The target is the allosteric (dimerisation) domain-containing protein of 2-isopropylmalate synthase LeuA, from Pseudomonas.

Target sequence: MHVDGETQHWRGKGKGALEALVAGLPVAVEIMDYNEHAIGSGTTAKAAAYIELRVNGDRAVHGVGIDETITTASFRALFSALNRSLSQAQAKAA

Starting antibody Fv: VH: QVQLQQPGADLVRPGVSVKLSCKASGYDFGEFFMNWVKQRPGQGLEWIGMIIPFIEWIRLSQKFKDKATLTVDKSSSTAYMQLSSPTSEDSAVYYCARGAPGGPEFAYWGQGTLVTVSA VL: DIVLTQSPASLTVSLGQRATISCRASKSSIYSRPENFEWYQQKPGQPPKLLIYRVSNLASGIPARFSGSGSRTDFTLTINPVEADDVATYYCQQPDFFIFTFGGGTKLEIK

Predicted structure:
């Protein structure tokens, strides 16, 4: 099964969609690392996405997302990381 | 074509929570920020908060943190905002507005719901 | 949170003249892209309408006599020439880390 070739295309596709979303955000986000993989097998498989990012040059933070679709998983990971950036920013302002 | 439907008016008794609706059509409801904006009679616009429906990610302005609760029903493409413990200060027109994917740029607005909190 | 101060609060101009509306942020938005700044027009009894997005881009259907400029904490909406249809209240908007703030508004009238 040519899962590897399809996996590369799928991962490139996931990263491309994520970078397009990031470009539209009102926050300057630099994606430092992105990984995705399946959890489980068959029709019950889920997608997992892992993101390392920084906002405005602050310390990098990590996010993880799990969903039945890689697009939603990657968005969950993105906003999970952005929540950590928000907490980091609020701590600096205090 | 993008449409945001809001009821025109709602009469509310003090202290009785009210839930405002905004039914969206003509686009993928889950992927766009849905914003809520308050405008008291003769006054300016106040941003309340926003939600990304498919992941239910929420941001609220500090002023409305304990006043407004944002939710969605994805199956009906409807966004909701609940006002807790309404007072006369909450009498206003409330708009829903759709931003760009992942961004501001509120290009589409509902017609607004006039909320009147009876004295 | 960033406070957006619009000036003037009210502006009266003659048809064909130039109107200039300022919006000043209380501080630079350090978590937002510098280009994220919008202008809206609102007529009585209507919802707001997007005029300018990302500082200087005209929204769909907006005539070229509207223009936007600015950077950092100082932004300007210019209407030149002013026409009767421009009687409205104008609002600026800027985000900071997904918190969106509106200016207090500027009411434009024609004498």
């Amino acid at each position: 099964m040519h899962v590897d070739g399809e996996t590369q295309h799928w991962r490139g596709k996931g990263k491309g969609a994520l970078e397009a979303l990031v470009a539209g955000l009102p926050v300057a986000v630099e994606i430092m690392d992105y990984n995705e993989h399946a959890i489980g097998s068959g029709t019950t498989a889920k997608a997992a996405a892992y993101i390392e990012l920084r906002v405005n040059g602050d310390r990098a933070v990590h996010g993880v997302g799990i969903d039945e679709t890689i697009t939603t998983a990657s968005f969950r990971a993105l906003f999970s990381a952005l929540n950590r950036s928000l907490s980091q920013a609020q701590a600096k302002a205090a | 074509q993008v449409q945001l439907q809001q009821p025109g008016a709602d009469l509310v008794r003090p202290g009785v929570s009210v839930k405002l609706s905004c039914k969206a059509s003509g686009y993928d409801f889950g992927e766009f920020f849905m914003n809520w904006v308050k405008q008291r009679p003769g006054q300016g616009l106040e941003w309340i908060g926003m939600i990304i429906p498919f992941i239910e990610w929420i941001r609220l302005s500090q002023k409305f943190k304990d006043k407004a609760t944002l939710t969605v029903d994805k199956s009906s493409s409807t966004a909701y905002m609940q006002l807790s413990s309404p007072t006369s200060e909450d009498s206003a027109v409330y708009y829903c507005a759709r931003g760009a994917p992942g961004g501001p740029e509120f290009a589409y607005w509902g017609q607004g719901t006039l909320v009147t909190v009876s004295a | 949170d960033i406070v957006l101060t619009q000036s003037p609060a009210s502006l009266t101009v003659s048809l064909g003249q130039r109107a200039t509306i300022s919006c000043r942020a209380s501080k630079s938005s350090i978590y937002s892209r510098p280009e994220n700044f919008e202008w809206y027009q609102q007529k009585p009894g209507q919802p707001p309408k997007l005029l300018i997005y990302r500082v200087s881009n005209l929204a769909s259907g907006i005539p070229a006599r509207f223009s936007g400029s600015g950077s950092r904490t100082d932004f300007t909406l210019t209407i030149n020439p002013v026409e009767a249809d421009d009687v409205a209240t104008y609002y600026c908007q800027q985000p900071d880390f997904f918190i969106f703030t509106f200016g207090g508004g500027t009411k434009l009238e024609i004498k």

Every structure and outcome here is a computed prediction, and nothing has been measured at the bench.

## Mutant 1

We begin with H:Ile52→Leu, which is predicted to make the antibody bind better. H: and L: mark its heavy and light chains, each numbered sequentially, and target residues carry no prefix. In CDR-H2, isoleucine rests against Phe79 alone, while leucine also reaches Phe75. Branching farther from the backbone probably suits this aromatic patch, although contacts shift elsewhere too. This becomes our reference, the best design so far.

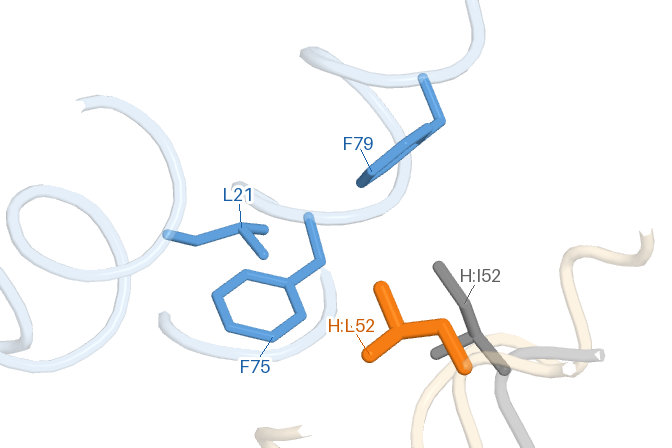
H:Ile52→Leu beside Leu21, Phe75 and Phe79, with the old side chain gray, the new one orange and target residues blue. The close-ups each come from a single predicted structure, whose polar contacts are dashed; a bond that most other predictions lack is treated as absent in the text.

## Mutant 2

Once H:Phe54→Tyr + L:Tyr31→Phe is introduced, the modelled interaction stays about the same. H:Tyr54 still lies against Thr71 and Phe75. In CDR-L1, removing the hydroxyl costs a hydrogen bond to Asp58, but L:Phe31 keeps Ala89 and bonds to Asn56 through its backbone. We keep the reference.

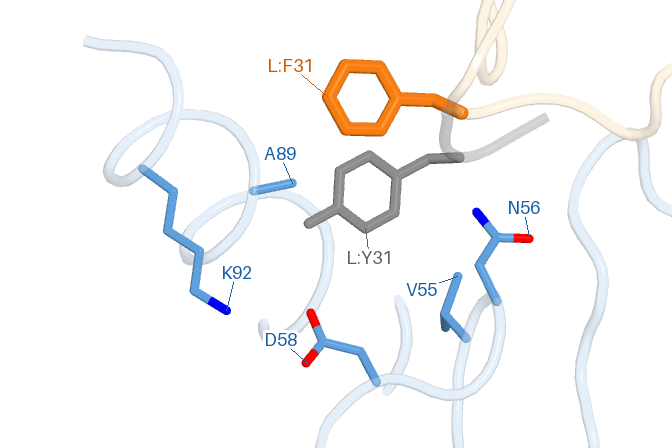
L:Tyr31→Phe near Asn56, Asp58 and Ala89.

## Mutant 3

H:Gly103→Asn + L:Phe97→Arg greatly destabilizes the predicted complex. H:103, in CDR-H3, only grazes Gly24 before and after, and L:97, in CDR-L3, still meets Leu86. L:Arg33 loses hydrogen bonds to the backbone of Val22 and Val27. A charge beside leucine could be costly, as could losing a flexible glycine, but we cannot separate the two.

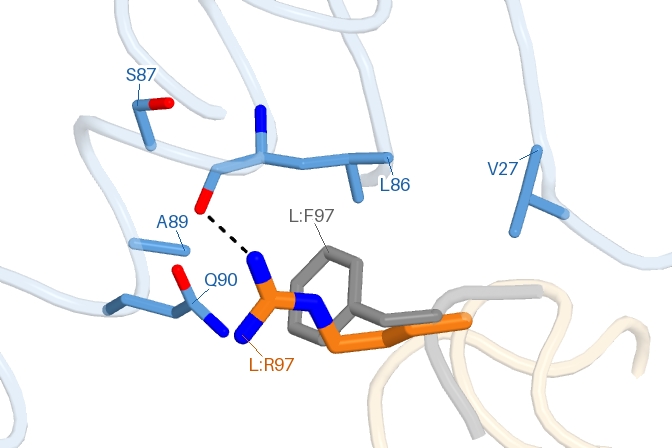
L:Phe97→Arg near Val27, Leu86 and Ala89.

## Mutant 4

Introducing H:Ile55→Thr + L:Tyr31→Phe decreases the predicted affinity. The smaller, more polar threonine keeps Phe75 and Arg76 but lets go of Phe79, and L:Phe31 now only skims the target. Since mutant 2 tolerates that phenylalanine, suspicion falls on the thinner hydrophobic cover at H:55, though this swap is never tested alone.

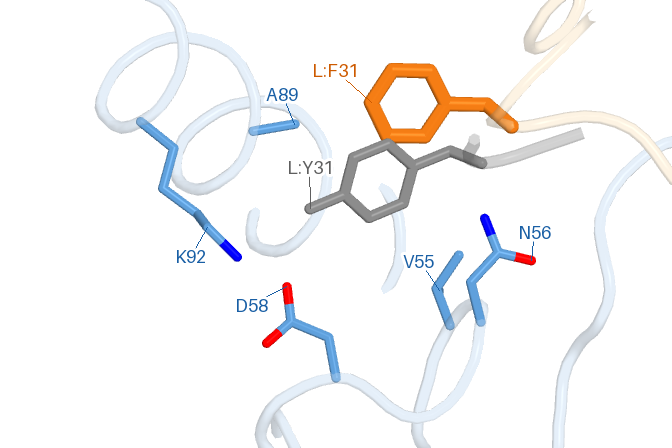
L:Tyr31→Phe with Val55, Asn56, Asp58 and Ala89.

## Mutant 5

With H:Leu52→Phe, the antibody is expected to bind about as well as the reference. The ring keeps Phe75 and Phe79 and adds Leu21, while H:Glu31 and H:Pro101 slip off Ala17 and Ala20. There seems to be room for a larger hydrophobic group, but no net reward, so leucine stays.

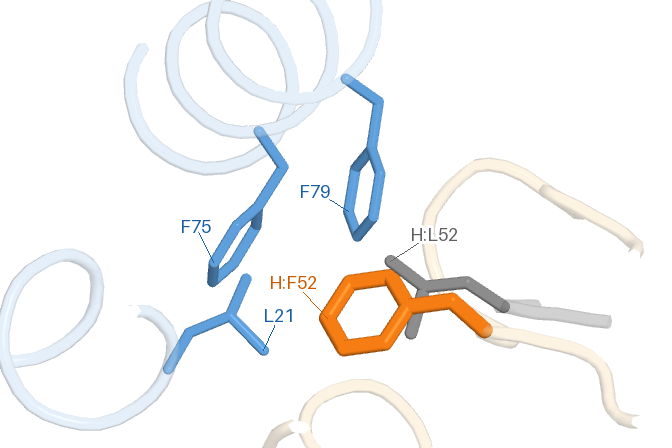
H:Leu52→Phe among Leu21, Phe75 and Phe79.

## Mutant 6

Once H:Gly30→Ser + H:Phe33→Glu enters CDR-H1, the predicted interaction weakens sharply. In the reference, H:Gly30 brushes Phe75 and H:Phe33 sits against Phe79. The mutant cannot be placed reliably, so we have no new contacts to read. Trading an aromatic partner of Phe79 for a carboxylate is a plausible cause, though the serine may contribute.

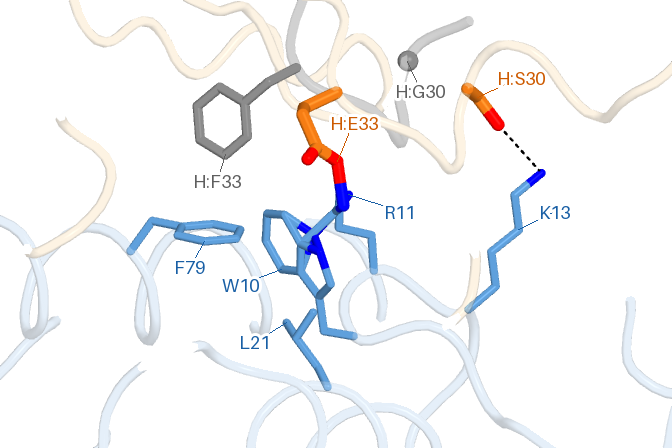
H:Gly30→Ser + H:Phe33→Glu, with target residues including Trp10, Leu21 and Phe79.

## Mutant 7

H:Gly103→Asn + L:Arg33→Tyr strongly destabilizes the modelled complex. Arginine hydrogen-bonds to the backbone of Val22, Leu25 and Val27, where a target helix runs into a loop. Tyrosine still lies on Val27 and Ala28, but bonds only backbone to backbone, with Pro26 and Val27. H:Asn103 now grazes Thr7 instead of Gly24. That asparagine also appears in mutant 3, so it is as much a suspect as the lost arginine.

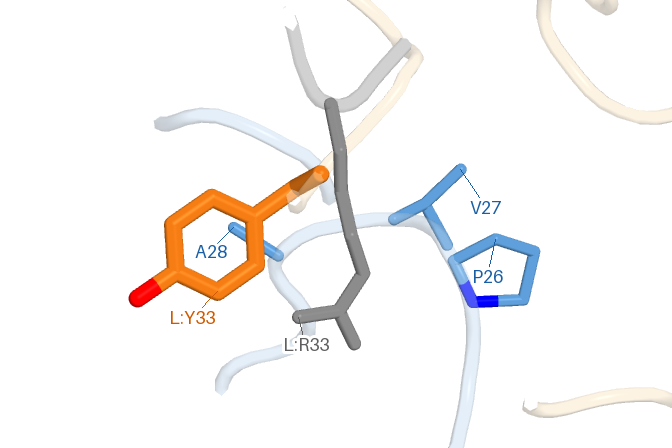
L:Arg33→Tyr beside Pro26, Val27 and Ala28, with the old binder laid onto the new pose.

## Mutant 8

Introducing H:Glu31→Tyr + L:Arg33→Lys increases the predicted affinity. H:31 gives up Ala17 for a light touch on Leu21. Lysine bonds to the backbone of Ala23 and Leu25, keeps the backbone link to Pro26, and lies along Pro26 and Val27. An ammonium group should suit the exposed carbonyls at a helix end, but either swap could supply the gain. Both go into the new reference.

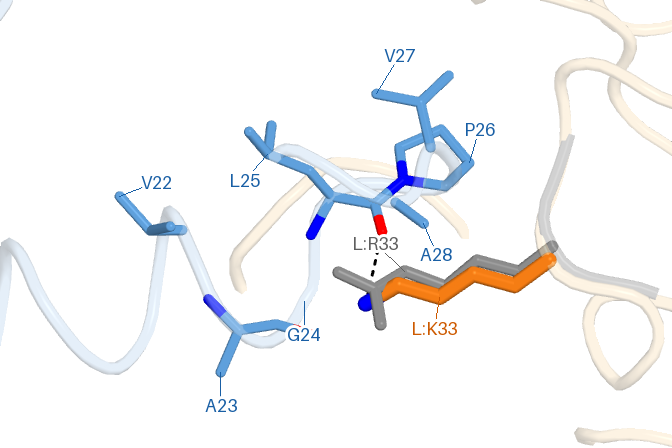
L:Arg33→Lys along the stretch from Val22 to Ala28.

## Mutant 9

H:Leu52→Ile + L:Lys33→Arg, restoring two starting residues, is predicted to make binding worse. Isoleucine keeps Phe79 but loses Leu21, and nearby H:Phe54 leaves Thr72 and Phe75. Arginine bonds to more of the target backbone than lysine does, and H:Asp28 gains a salt bridge to Arg11, yet these do not compensate. The result agrees with mutant 1's preference for leucine, without settling lysine against arginine.

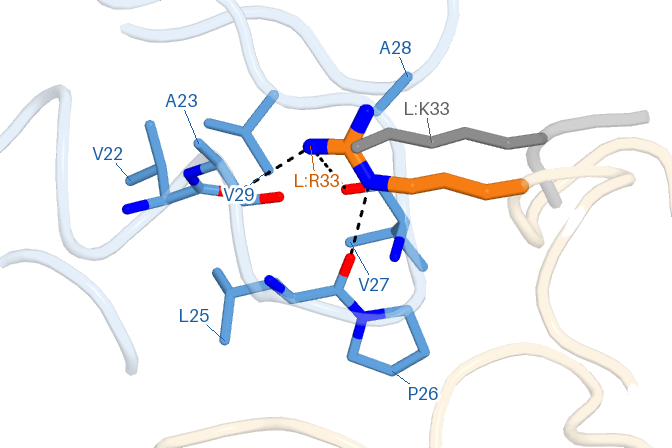
L:Lys33→Arg beside Val22, Ala23, Leu25, Pro26 and Val27.

## Mutant 10

Once H:Phe54→Leu + H:Gly102→Tyr is introduced, the computed interaction is essentially unaltered. Leucine covers Thr72 and Phe75 as the ring does. H:Gly102 hovers near Leu21 and Gly24 to Pro26, whereas tyrosine reaches His9, resting on it and forming a hydrogen bond. The new contact brings no net benefit, and the reference stands.

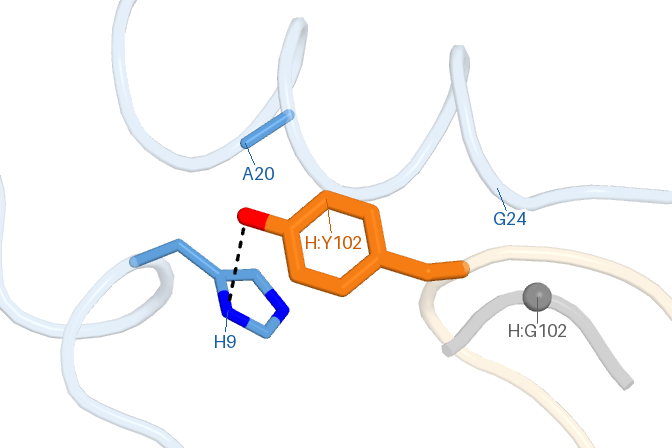
H:Gly102→Tyr with His9, Ala20 and Gly24, the old binder laid onto the new pose.

## Mutant 11

L:Ser32→Gly leaves the predicted complex about as stable as before. Both residues only brush Pro26, and although neighbouring L:Lys33 stops resting on that proline, the serine side chain appears to contribute little. We do not adopt the swap.

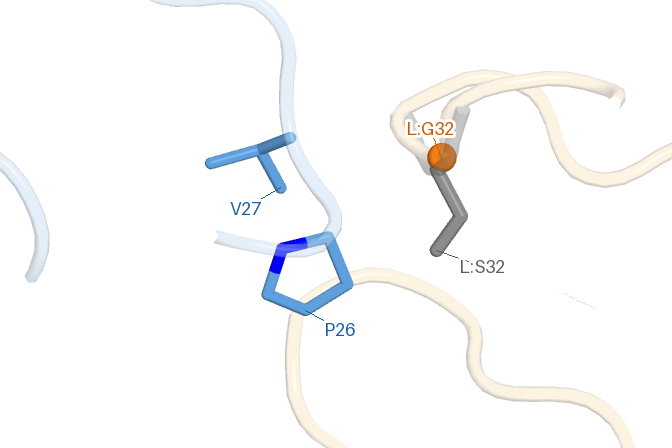
L:Ser32→Gly near Pro26 and Val27.

## Mutant 12

Introducing L:Tyr31→Ser + L:Phe98→Ser greatly decreases the predicted affinity. The tyrosine lies against Val55, Asn56, Asp58 and Ala89, while the phenylalanine covers Leu25, Pro26, Val27 and Leu82. The serines hardly reach the target, and the pose shifts. Leaving that hydrophobic surface uncovered probably hurts, but with two rings removed together we cannot apportion the loss.

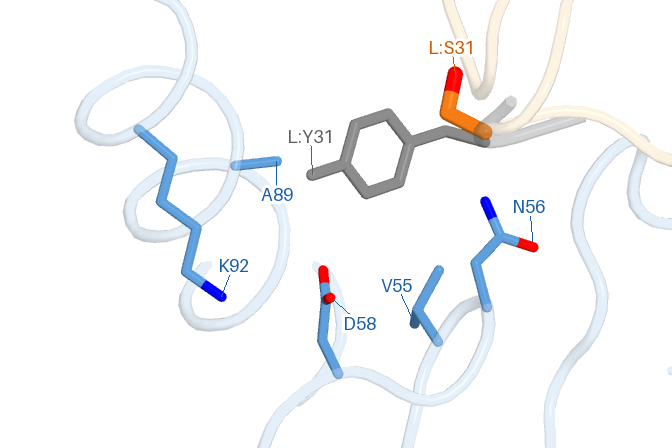
L:Tyr31→Ser near Val55, Asn56, Asp58 and Ala89.

## Mutant 13

H:Phe54→Gln + L:Phe97→Gly is predicted to make the antibody bind better. Glutamine leaves Phe75 but hydrogen-bonds to Thr72, a natural polar partner, and H:Tyr31 settles against Thr71 and Phe75. Glycine surrenders the ring's contacts with Val27, Ser85, Leu86 and Ala89, only skimming Pro26 and Val27. Perhaps the new bond helps, or perhaps CDR-L3 sits more easily without the bulk. We carry both swaps forward as the reference.

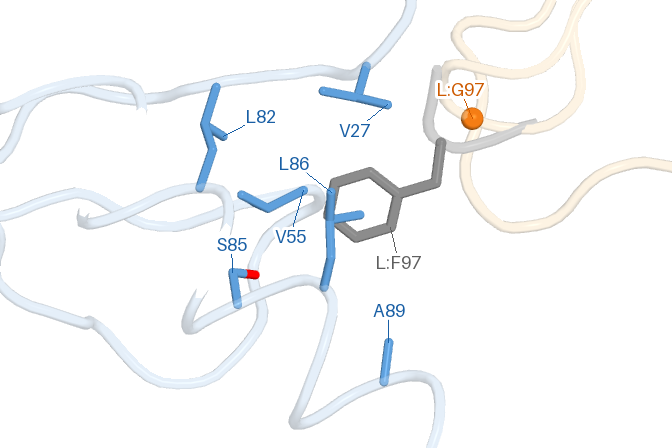
L:Phe97→Gly with Val27, Ser85, Leu86 and Ala89.

## Mutant 14

Once H:Gly99→Pro + L:Ser32→Gly is introduced, the modelled interaction persists much as it is. H:99 has no lasting target contact as either residue, and L:32 remains marginal, near Asn56. Elsewhere L:Phe98 gains Phe79 while H:Trp57 stops lying against Asn83. Any stiffening of CDR-H3 by proline brings no evident gain.

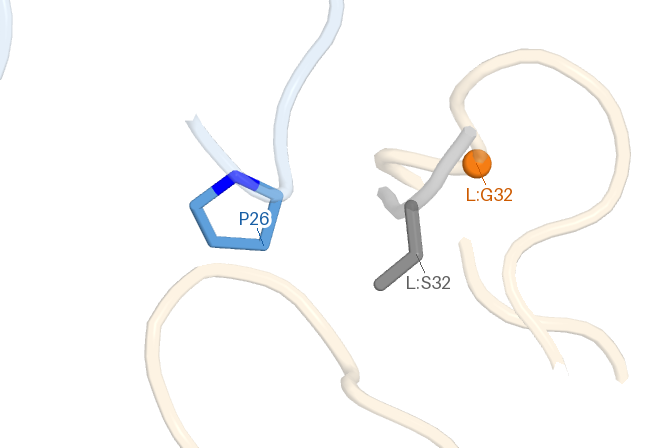
L:Ser32→Gly beside Pro26.

## Mutant 15

L:Asn36→Leu + L:Pro95→Ile leaves predicted stability roughly unchanged. The two positions trade roles at Pro26: leucine closes in where asparagine only grazes, and isoleucine draws back from where proline rests. L:Lys33 loses its hydrogen bonds to Ala23, Leu25 and Pro26, while L:Ser32 gains one to the Pro26 backbone. Gains and losses may cancel, and the reference holds.

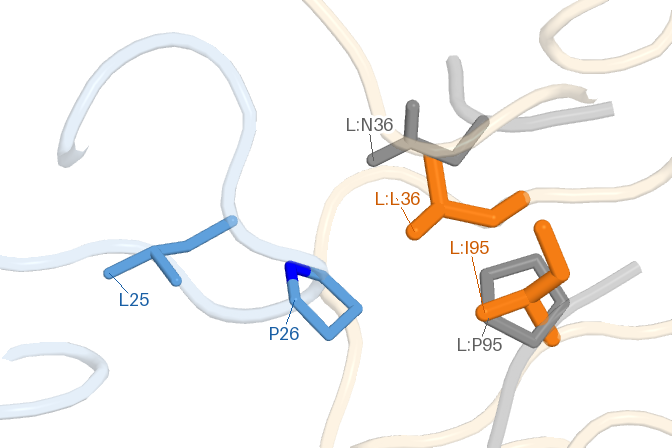
L:Asn36→Leu + L:Pro95→Ile around Leu25 and Pro26.

## Mutant 16

Introducing L:Tyr31→Thr + L:Ser32→Gly leaves the expected affinity about the same. The tyrosine's hydrogen bonds to Asn56 and Ala89 disappear, along with its cover over Ala89. Threonine just brushes Ala28 and Asn56, and glycine just Ala28. So this reference can do without a ring at L:31, which makes L:Phe98 the likelier loss in mutant 12, although the backgrounds differ.

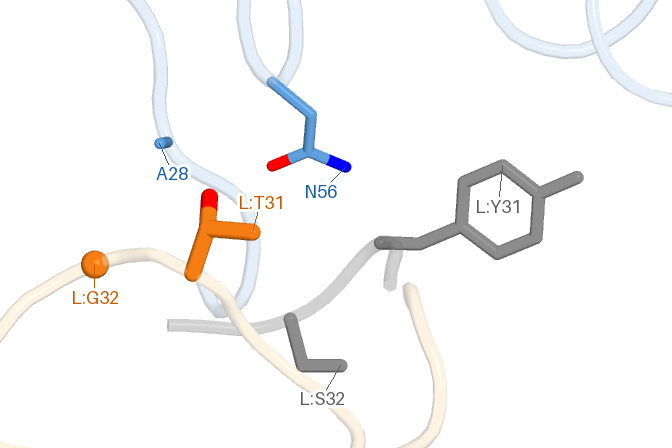
L:Tyr31→Thr + L:Ser32→Gly near Ala28 and Asn56, with the old binder laid onto the new pose.

## Mutant 17

With H:Gly102→Glu, the antibody is predicted to bind much as the reference does. Glycine makes only glancing contacts around Gly24, and glutamate likewise skims Ala23 and Gly24. With tyrosine also tolerated in mutant 10, this position probably has space around it. Glycine stays.

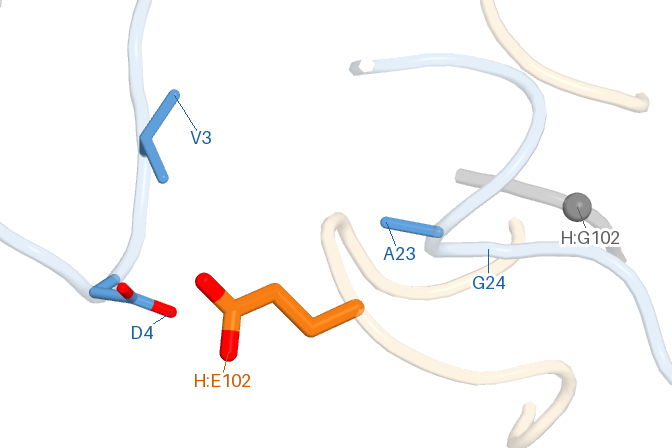
H:Gly102→Glu with Val3, Asp4, Ala23 and Gly24, the old binder laid onto the new pose.

## Mutant 18

Once H:Gly99→Pro + H:Pro101→Glu is introduced, the computed interaction shows no clear change. H:99 stays clear of the target, and glutamate gives up the proline's faint contacts with Ala20, Leu21, Gly24 and Leu25. L:Lys33 again loses its hydrogen bonds, while L:Asn36 gains one to the Pro26 backbone, so that loop can apparently be held in several ways.

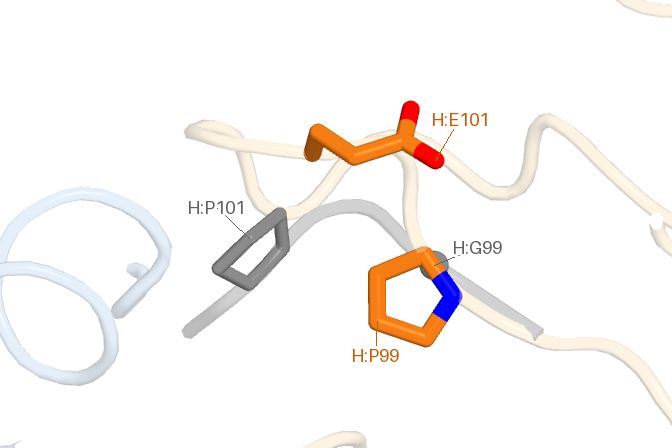
H:Gly99→Pro + H:Pro101→Glu, with no target residue close enough to be drawn.

## The design and its target

The best design overall is mutant 13, carrying H:Glu31→Tyr + H:Ile52→Leu + H:Phe54→Gln + L:Arg33→Lys + L:Phe97→Gly. It is predicted to bind far better than the starting antibody, with a confidently modelled interface.

Final sequence: VH: QVQLQQPGADLVRPGVSVKLSCKASGYDFGYFFMNWVKQRPGQGLEWIGMILPQIEWIRLSQKFKDKATLTVDKSSSTAYMQLSSPTSEDSAVYYCARGAPGGPEFAYWGQGTLVTVSA VL: DIVLTQSPASLTVSLGQRATISCRASKSSIYSKPENFEWYQQKPGQPPKLLIYRVSNLASGIPARFSGSGSRTDFTLTINPVEADDVATYYCQQPDGFIFTFGGGTKLEIK

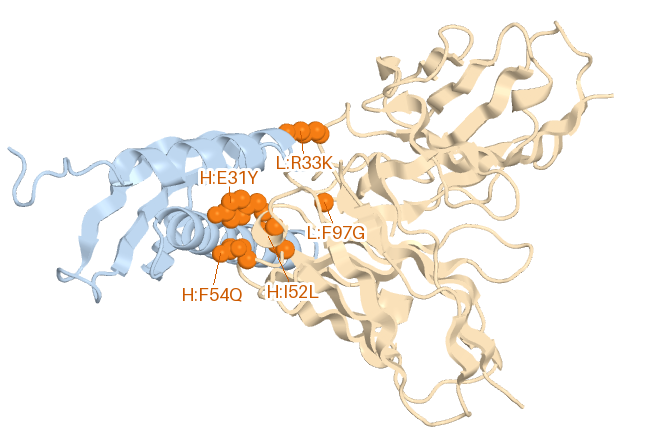
The whole final complex, with the target pale blue, the binder pale orange and side chains that differ from the start as orange spheres.

So what does this target want? On the helix bearing Phe75 and Phe79, the predictions favor hydrophobic cover from H:Tyr31, H:Phe33, H:Ile55 and H:Trp57, the last also hydrogen-bonding to Asn83. At H:52 they prefer leucine to isoleucine, the only gain traced to a single swap, and phenylalanine does about as well as leucine. H:54 accepts varied side chains, with glutamine offering Thr72 a hydrogen bond.

At the loop from Leu25 to Ala28, they favor a large hydrophobic residue such as L:Phe98, with L:Pro95 and L:Phe100 against Pro26. Lysine at L:33 supplies a long donor for the exposed backbone, though no single bond seems indispensable. L:97 can be as small as glycine, and the changes at L:32, H:99, H:101 and H:102 offer little.

The predictions argue against polar or charged replacements at H:33, H:55 and L:98, and against asparagine at H:103, arginine at L:97 and tyrosine at L:33, though each warning comes from paired swaps. Above all, they favor keeping both hydrophobic patches covered over simply adding contacts.